# Designing an antibody against a capsid cement protein

The target is the capsid cement protein of Pseudoglutamicibacter cumminsii.

Target sequence: MAMNQLYPEARHIAVAAPNAIESGDPVIIGGLAGVAQTTAGKGETVTIWLDGSYELPVSGTPKTGDVVSLKGKTLAVGTGTAFGVVITADQAAGTAEIVPLGAHNPAAVASS

Starting antibody Fv, numbered sequentially along each chain: VH: QVQLQQSGAELVRPGTSVKISCKASGYDSRKNWIGWVKQRPGHGLEWIGDILPLNGKTNYNEKFKGKATLTADTSSSTAYMQLSSLTSEDSAVYFCATNYEDGEYWGQGTTLTVSS VL: DIQMTQSSSSFSVSLGDRTTITCKASEDIDNNLAWFQQKPGNAPRLLISGASTLQTGVPSRFSGSGSGKDYTLSITSLQTEDVATYYCQQYYGGSPTFGGGTKLEIK

This is the structural model for those sequences.
């Protein structure tokens, strides 16, 4: 355990909401990708979970290992800011179990 | 081939409601978000909201909450947008749109005229 | 909401010329930027997504560039079929929003 450690685990964080957010929403804030615990208006504090897995609506036919991206308020495989990775899909429900990228957002470091 | 076919033009009175349809064909529309966009002359394009038909999840632009209601009937492959308490500000062309694979497809538009 | 500004509402340009259309976001949108073409009586047509990714079937004379808040659509060797209104759209977060449009006309 490093002497400069402030928190042993950063599973969730409180940040200013960049836009109106509802509890359960996938959210990207700069280099952070997570799921909102609370509902907040723009500029209000929202709690974002950065780890774990979440059942989220996703278009198309996502597969295990697919990267899903957030485009506006919707998740899909493809264009947008990378949000998380599919663990399993529920094709009948139109959802997938997704692990968010957390504080490891590839868009924050990628150039192409 | 992917197509979105919208219902025809509407002429309605203020204070009423209207329901615009968007029928999808050529792909599994249940599994793909259908978005709705308003276009008024001089006001450009505004995103209204979207729906994922398979589970009914909706997202709305805050400006259109209470004005627009998005629904879908998966058995007919048709998405609907209901606009309520109509005023002249609701006179516009309304489009539905979807992304399928790496393409984007738009309906032909539905012209709504609200006139007393 | 993130505001998208297209400072020019219209241009008149000559056939064969290069032209650029600019779009400015009120916040950094991290290349979550699309360009649409719309001709009278038609739905918008997606030309470019991700600020610079050309859509299938779009002529290579169209290109997109920019980053952060400032984005540009370029059309080289302008042709008569390029007469249209062009819109930018951000899809970074919250409600997607569009620029006011830039109408392109031939001299």
């Amino acid at each position: 355990m490093a002497m400069n450690q402030l928190y042993p685990e950063a599973r969730h964080i409180a940040v200013a909401a960049p836009n109106a957010i509802e509890s359960g929403d996938p959210v990207i804030i700069g280099g952070l990708a997570g799921v909102a615990q609370t509902t907040a208006g723009k500029g209000e504090t929202v709690t974002i979970w950065l780890d774990g897995s979440y059942e989220l609506p996703v278009s198309g036919t996502p597969k295990t290992g697919d990267v899903v991206s957030l485009k506006g308020k919707t998740l899909a495989v493809g264009t947008g800011t990378a949000f998380g990775v599919v663990i399993t899909a529920d094709q009948a429900a139109g959802t997938a179990e997704i692990v968010p990228l957390g504080a490891h957002n590839p868009a924050a470091v990628a150039s192409s | 081939q992917v197509q979105l076919q919208q219902s025809g033009a509407e002429l309605v009175r203020p204070g009423t409601s209207v329901k615009i349809s968007c029928k999808a064909s050529g792909y599994d529309s249940r599994k793909n978000w259908i978005g709705w966009v308003k276009q008024r002359p001089g006001h450009g394009l505004e995103w209204i909201g979207d729906i994922l038909p398979l589970n009914g999840k909706t997202n709305y632009n805050e400006k259109f909450k209470g004005k627009a209601t998005l629904t879908a009937d998966t058995s007919s492959s048709t998405a609907y947008m209901q606009l309520s308490s109509l005023t002249s500000e609701d006179s516009a062309v309304y489009f539905c749109a979807t992304n399928y694979e790496d393409g984007e497809y738009w309906g032909q538009g539905t012209t709504l005229t609200v006139s007393s | 909401d993130i505001q998208m500004t297209q400072s020019s509402s219209s241009f008149s340009v000559s056939l064969g010329d290069r032209t650029t259309i600019t779009c400015k976001a009120s916040e950094d949108i991290d290349n979550n930027l699309a360009w649409f073409q719309q001709k009278p009586g038609n739905a918008p047509r997606l030309l470019i997504s991700g600020a610079s990714t050309l859509q299938t079937g779009v002529p290579s004379r169209f290109s997109g560039s920019g980053s952060g808040k400032d984005y540009t659509l370029s059309i080289t060797s302008l042709q008569t079929e390029d007469v249209a209104t062009y819109y930018c759209q951000q899809y970074y977060g919250g409600s997607p929003t569009f620029g006011g449009g830039t109408k392109l006309e031939i001299k």

All structures and binding effects here are computed rather than measured.

## Trial 1: L:Gly94Leu

At first look, L:Gly94Leu seems to hurt predicted binding badly. (L: and H: mark the antibody's light and heavy chains; unprefixed residues are the target's.) In CDR-L3, L:Gly94 only grazes Asn19, Gly72 and Lys73. With leucine, the complex cannot be modelled reliably, perhaps because the loop relies on glycine's small size or flexibility. The starting design remains the incumbent, the best so far.

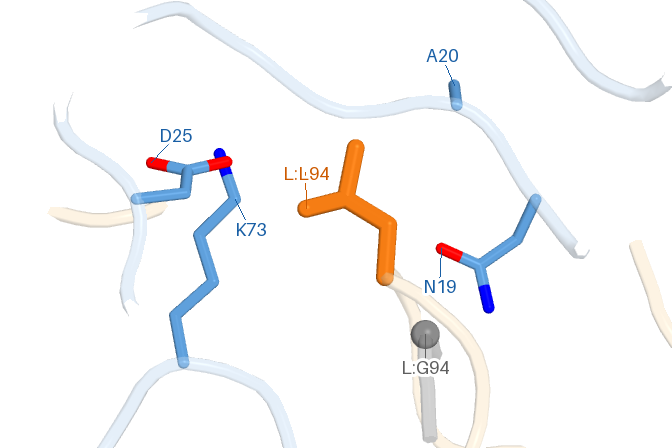
L:Gly94Leu, with the old side chain gray, the new one orange, and target residues Asn19, Ala20, Asp25 and Lys73 blue. Each close-up shows one of several predicted models, with close polar atoms joined by dashes; a bond that most other predictions lack is treated as absent in the text.

## Trial 2: H:Lys31Thr and L:Gly94Tyr

The variant with H:Lys31Thr and L:Gly94Tyr behaves as a severely compromised binder in prediction and is dropped. H:Lys31, in CDR-H1, hydrogen-bonds to Gly60, backbone to backbone. Threonine could in principle do likewise, but no dependable structure emerges. Trial 1 casts suspicion on replacing the glycine, though neither mutation is isolated.

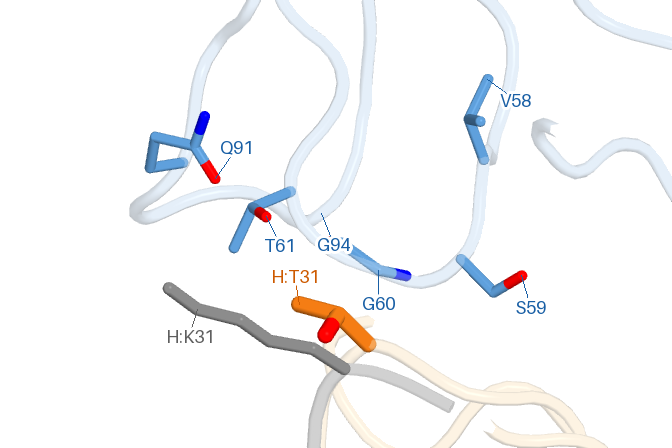
H:Lys31Thr overlaid on the earlier pose, near Ser59, Gly60 and Thr61.

## Trial 3: H:Leu54Trp and H:Asn55Asp

With H:Leu54Trp and H:Asn55Asp, the modelled grip loosens sharply, so the incumbent stays. In CDR-H2, H:Leu54 rests against Ala92, Ala93 and Gly94, while H:Asn55 hydrogen-bonds to the backbone of Ala93 and Gly94. The variant's placement is uncertain. Tryptophan may crowd this target loop, or the loss of asparagine's hydrogen-bond donor may matter.

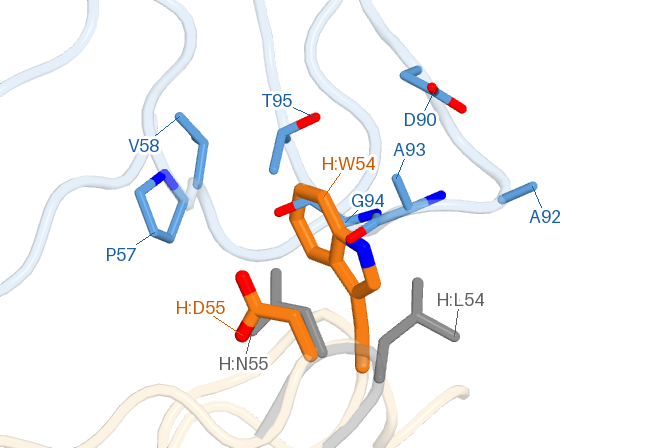
H:Leu54Trp and H:Asn55Asp overlaid on the earlier pose, near Ala92, Ala93 and Gly94.

## Trial 4: L:Gly94Asn

The L:Gly94Asn variant's predicted grip is far looser than the incumbent's, and it is discarded. A polar amide might seem suited to Asn19 and Lys73, yet no trustworthy complex results. Leucine's greasiness was therefore probably not the whole problem.

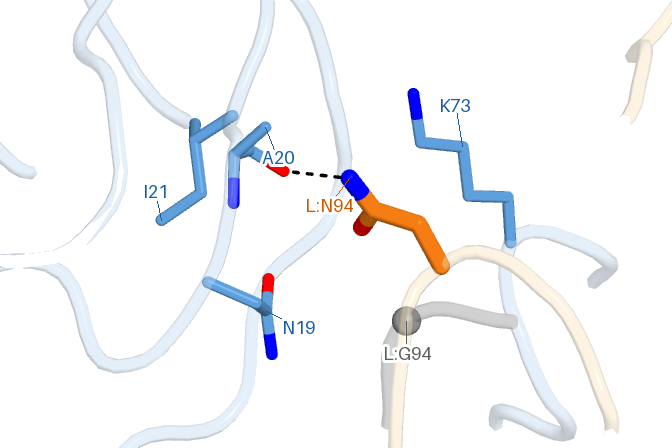
L:Gly94Asn beside Asn19, Ala20, Ile21 and Lys73.

## Trial 5: L:Asp30Phe

Built from the incumbent, the L:Asp30Phe variant is the stronger predicted binder. The CDR-L1 aspartate only brushes Ala107, whereas phenylalanine lies against Gly30 and the helical Ala108. L:Tyr92 also gains contact with Ile28. These small, uncharged target residues plausibly suit a nonpolar ring better than a carboxylate, which is costly to remove from water. This variant becomes the incumbent.

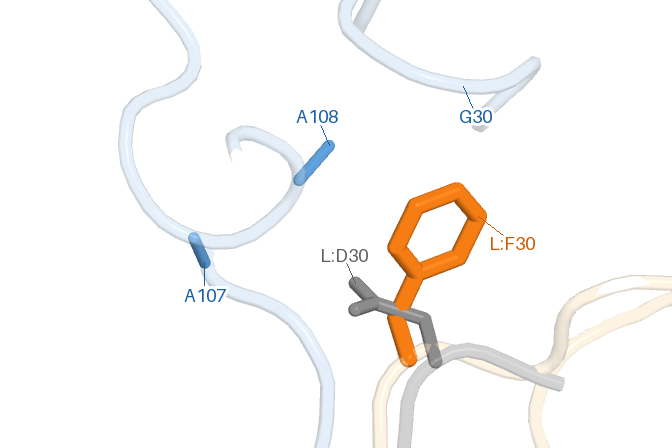
L:Asp30Phe with Gly30, Ala107 and Ala108.

## Trial 6: H:Lys31Trp and L:Ser95Lys

In the modelled complex, the variant with H:Lys31Trp and L:Ser95Lys binds far less favorably than the incumbent, and neither mutation is kept. Beforehand, H:Lys31 bonds to Gly60's backbone and L:Ser95, in CDR-L3, skims Lys73. Afterwards, contacts cannot be assigned with confidence. Repulsion between the new lysine and Lys73 is one possible cause, and tryptophan's bulk is another.

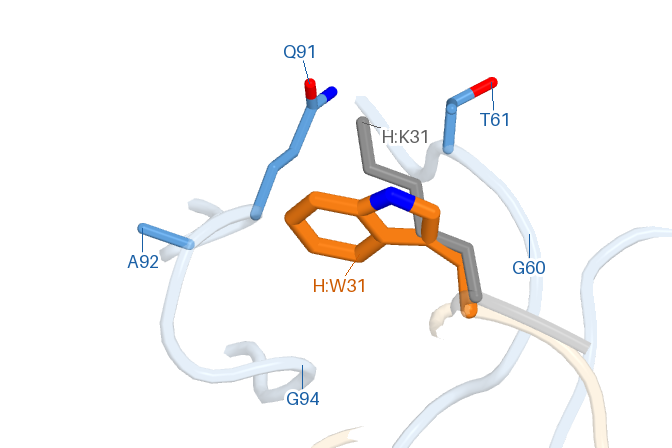
H:Lys31Trp near Gly60, Thr61 and Gln91.

## Trial 7: H:Asn32Asp and H:Asn55Thr

On a quick reading, H:Asn32Asp with H:Asn55Thr seems to help predicted binding. In CDR-H1, H:Asn32 grazes Ser59, and aspartate stays similarly peripheral beside Ser59 and Gly60. H:Thr55 trades asparagine's hydrogen bonds to the target backbone for packing against Gly94.

Elsewhere, H:Lys57 gains a salt bridge with Asp25 and L:Tyr91 reaches Gly80, while H:Asn99 loses its hydrogen bond to Lys71 and L:Tyr92 leaves Ile28. The benefit may come from this wider adjustment, and neither mutation can take sole credit. Both join the incumbent.

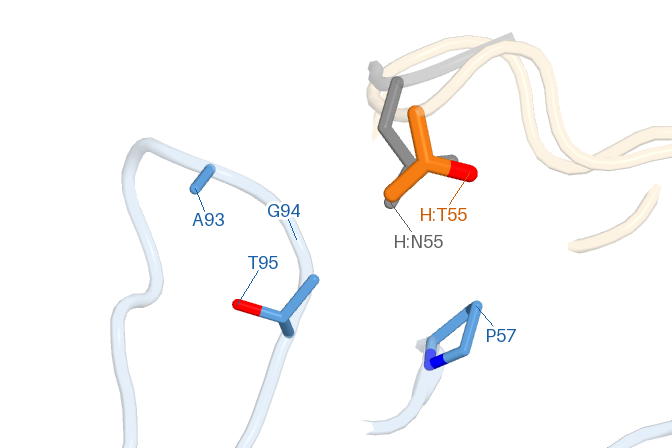
H:Asn55Thr with Pro57, Ala93, Gly94 and Thr95.

## Trial 8: L:Gly93Glu

Variant L:Gly93Glu is predicted to behave as a much poorer binder and is set aside. This CDR-L3 glycine lightly touches Asn19 and Gly72, and glutamate leaves the binding arrangement unresolved. Like its neighbor, the position may need glycine's compactness or backbone freedom.

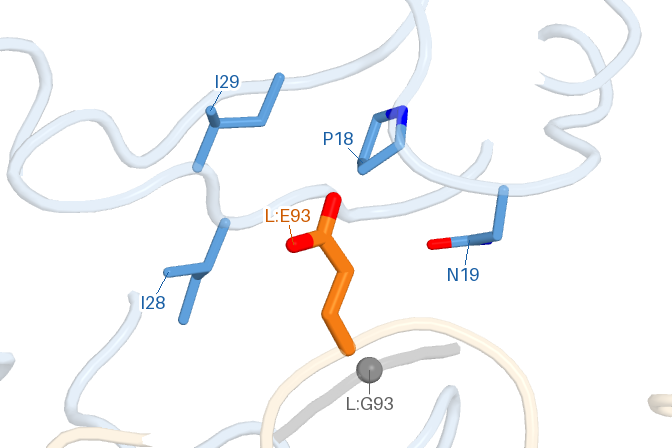
L:Gly93Glu overlaid on the earlier pose, near Pro18, Asn19, Ile28 and Ile29.

## Trial 9: H:Glu101Gly

The computed grip of the H:Glu101Gly variant loosens greatly, so glutamate stays. H:Glu101, in CDR-H3, has no consistent target contact, and the variant yields no reliable complex, so contacts do not explain the loss. Glycine might make the loop too mobile.

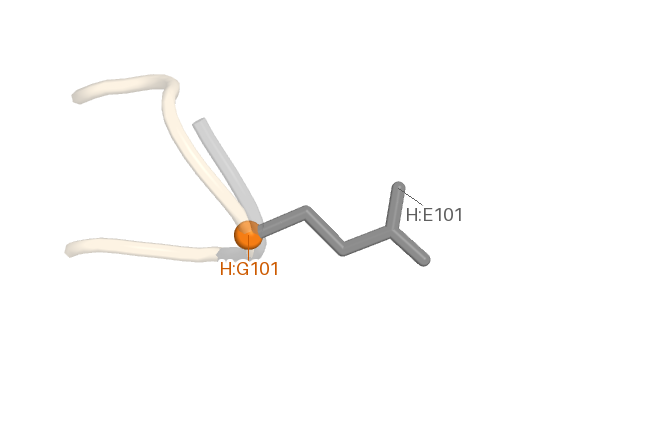
H:Glu101Gly overlaid on the earlier pose, with no target residue close enough to draw.

## Trial 10: L:Gly94His

With L:Gly94His, the expected grip is much looser than before, and the incumbent stands. The backbone of L:Gly94 now hydrogen-bonds to Asn19, but with histidine the antibody finds no well-defined position. Another kind of side chain faring poorly again points to glycine's size or flexibility.

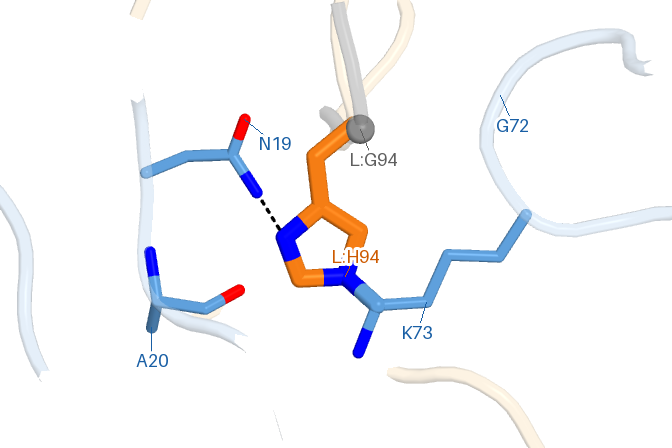
L:Gly94His beside Asn19, Ala20, Gly72 and Lys73.

## Trial 11: H:Asp32Tyr

Adding H:Asp32Tyr to the incumbent makes a stronger predicted binder. Where aspartate hardly reaches Ser59 and Gly60, tyrosine settles against Gly60. H:Asn99 also regains its hydrogen bond to Lys71. Glycine leaves its backbone exposed, which probably offers the flat ring a good resting surface. Tyrosine is carried forward.

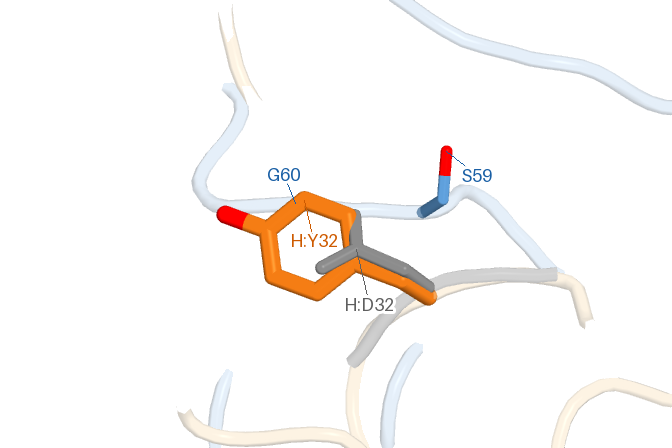
H:Asp32Tyr with Ser59 and Gly60.

## Trial 12: L:Tyr91Pro

Modelled with the target, L:Tyr91Pro binds less favorably than the incumbent and is rejected. The CDR-L3 tyrosine lies against Lys71, Thr79 and Gly80, and its backbone hydrogen-bonds to that of Gly72. Proline keeps Lys71 and the bond but gives up Thr79 and Gly80. That lost packing likely outweighs a new hydrogen bond between the L:Asp1 backbone and Lys42.

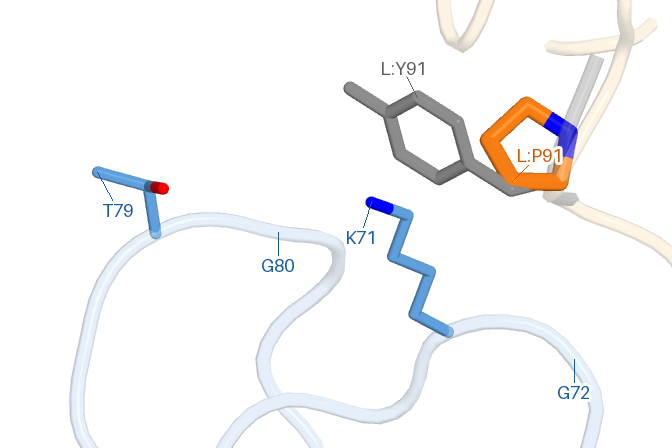
L:Tyr91Pro with Lys71, Gly72, Thr79 and Gly80.

## Trial 13: H:Trp33Phe

At first pass, H:Trp33Phe seems neutral for predicted binding. The CDR-H1 tryptophan covers Pro57, Ser59 and Thr74 and hydrogen-bonds to Leu75's backbone. Phenylalanine, smaller and lacking the ring NH, loses Pro57 and Leu75, and H:Leu52 leaves Ser59. However, the new ring still meets Ser59 and Thr74, and a hydrogen bond from its backbone to Ser59 may compensate. The incumbent keeps tryptophan.

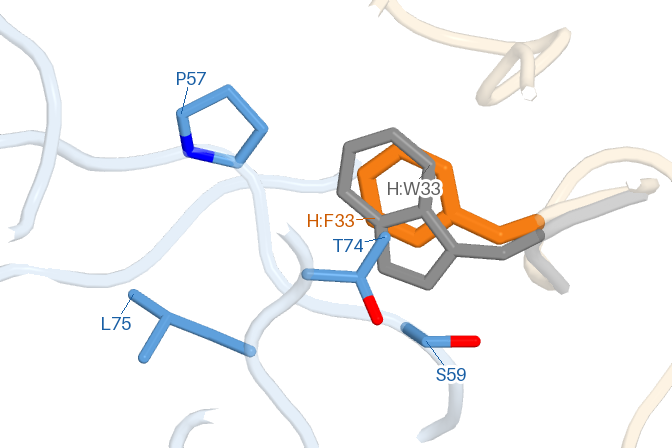
H:Trp33Phe with Pro57, Ser59, Thr74 and Leu75.

## Trial 14: H:Asn99Glu

Variant H:Asn99Glu behaves in prediction much like the incumbent and is not adopted. In CDR-H3, asparagine's hydrogen bond to Lys71 becomes a salt bridge, but H:Glu104 loses its own bridge to that lysine. The charge pairing apparently just changes hands. New hydrogen bonds from H:Asn59 and H:Tyr60 to Lys73 bring no clear net gain.

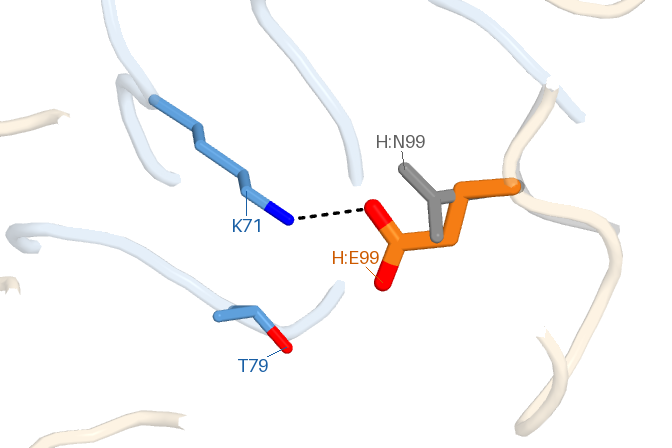
H:Asn99Glu with Lys71 and Thr79.

## Trial 15: L:Tyr91Gln and L:Tyr92Phe

With L:Tyr91Gln and L:Tyr92Phe, the predicted grip loosens, and both tyrosines stay. Glutamine, like proline, retains Lys71 and Gly72 but misses Thr79 and Gly80. Phenylalanine lacks a hydroxyl and exchanges L:Tyr92's hydrogen bond to the Gly30 backbone for contact with Ile28 and Thr81. The H:Glu104 salt bridge disappears, while H:Tyr60's backbone bonds to Lys73. The parallel with trial 12 suggests lost ring packing, though either mutation could contribute.

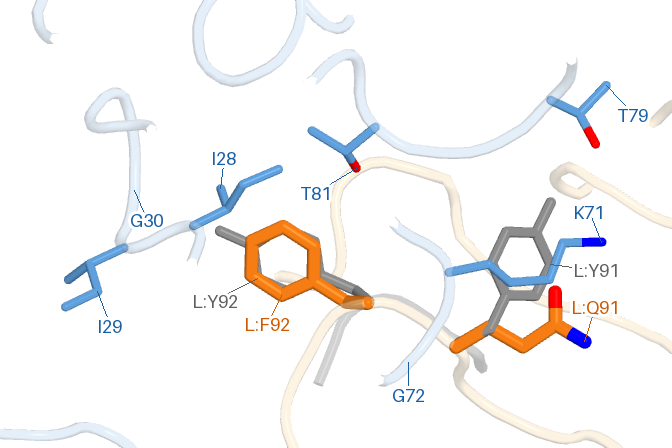
L:Tyr91Gln and L:Tyr92Phe with Ile28, Gly30, Lys71, Gly72, Thr79 and Thr81.

## Trial 16: L:Gly94Leu

Tried on the present incumbent, L:Gly94Leu gives a computed grip looser than before and is dropped. This time leucine has a defined place against Asn19, Ile21 and Lys73, in a region glycine only skims. H:Leu52 gains Val58 and L:Asp1 hydrogen-bonds to Asn19, but H:Glu104 loses its bridge to Lys71. A side chain can fit, then, but perhaps at a cost in loop geometry that the added contacts do not repay.

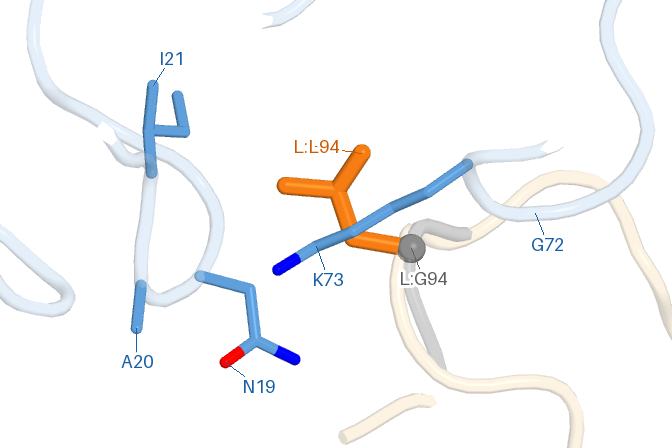
L:Gly94Leu with Asn19, Ile21, Gly72 and Lys73.

## Trial 17: L:Phe30Tyr

Made from the incumbent, the L:Phe30Tyr variant is predicted to bind about equally well. The ring's contact shifts from Ala108 to Val109, and the added hydroxyl shows no hydrogen bond to the target. Either aromatic seems to suit this nonpolar patch, and phenylalanine remains.

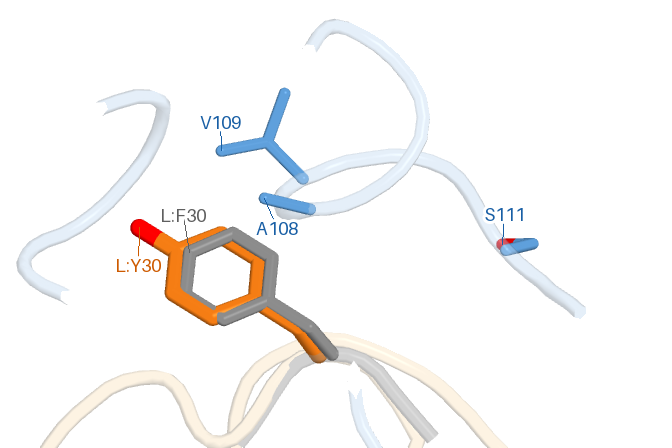
L:Phe30Tyr with Ala108, Val109 and Ser111.

## The final design

The best design is the incumbent from trial 11, carrying L:Asp30Phe, H:Asn32Tyr and H:Asn55Thr relative to the start. Its predicted binding is far better than the starting design's, and its interface is modelled with confidence.

Final sequence: VH: QVQLQQSGAELVRPGTSVKISCKASGYDSRKYWIGWVKQRPGHGLEWIGDILPLTGKTNYNEKFKGKATLTADTSSSTAYMQLSSLTSEDSAVYFCATNYEDGEYWGQGTTLTVSS VL: DIQMTQSSSSFSVSLGDRTTITCKASEDIFNNLAWFQQKPGNAPRLLISGASTLQTGVPSRFSGSGSGKDYTLSITSLQTEDVATYYCQQYYGGSPTFGGGTKLEIK

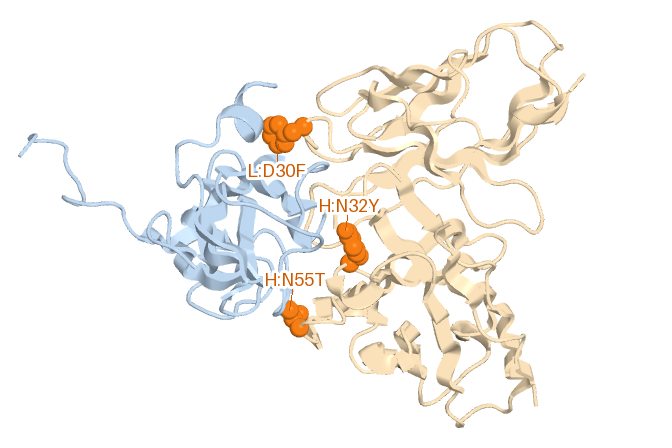
The final complex, with the target pale blue, the antibody pale orange, and side chains that differ from the start as orange spheres.

## What this target wants

The predictions favor aromatic rings against small target residues: phenylalanine or tyrosine at L:30 near Ala108 and Val109, tyrosine at H:32 on Gly60, and tyrosine at L:91 reaching from Lys71 to Thr79 and Gly80. At H:33, either tryptophan or phenylalanine serves against Ser59 and Thr74. H:Leu54 and H:Thr55 cover the target loop around Gly94, although neither was tested alone.

Polar contacts complete the modelled interface. H:Lys57 pairs with Asp25, H:Lys65 with Glu22, and H:Glu104 with Lys71, where another acid at H:99 adds no clear benefit. Backbone hydrogen bonds join H:Lys31 to Gly60 and L:Tyr91 to Gly72.

The predictions argue against removing the ring at L:91, putting glutamate at L:93, or putting glycine at H:101. Most consistently, they favor keeping glycine at L:94, even when a larger residue would touch more of the target.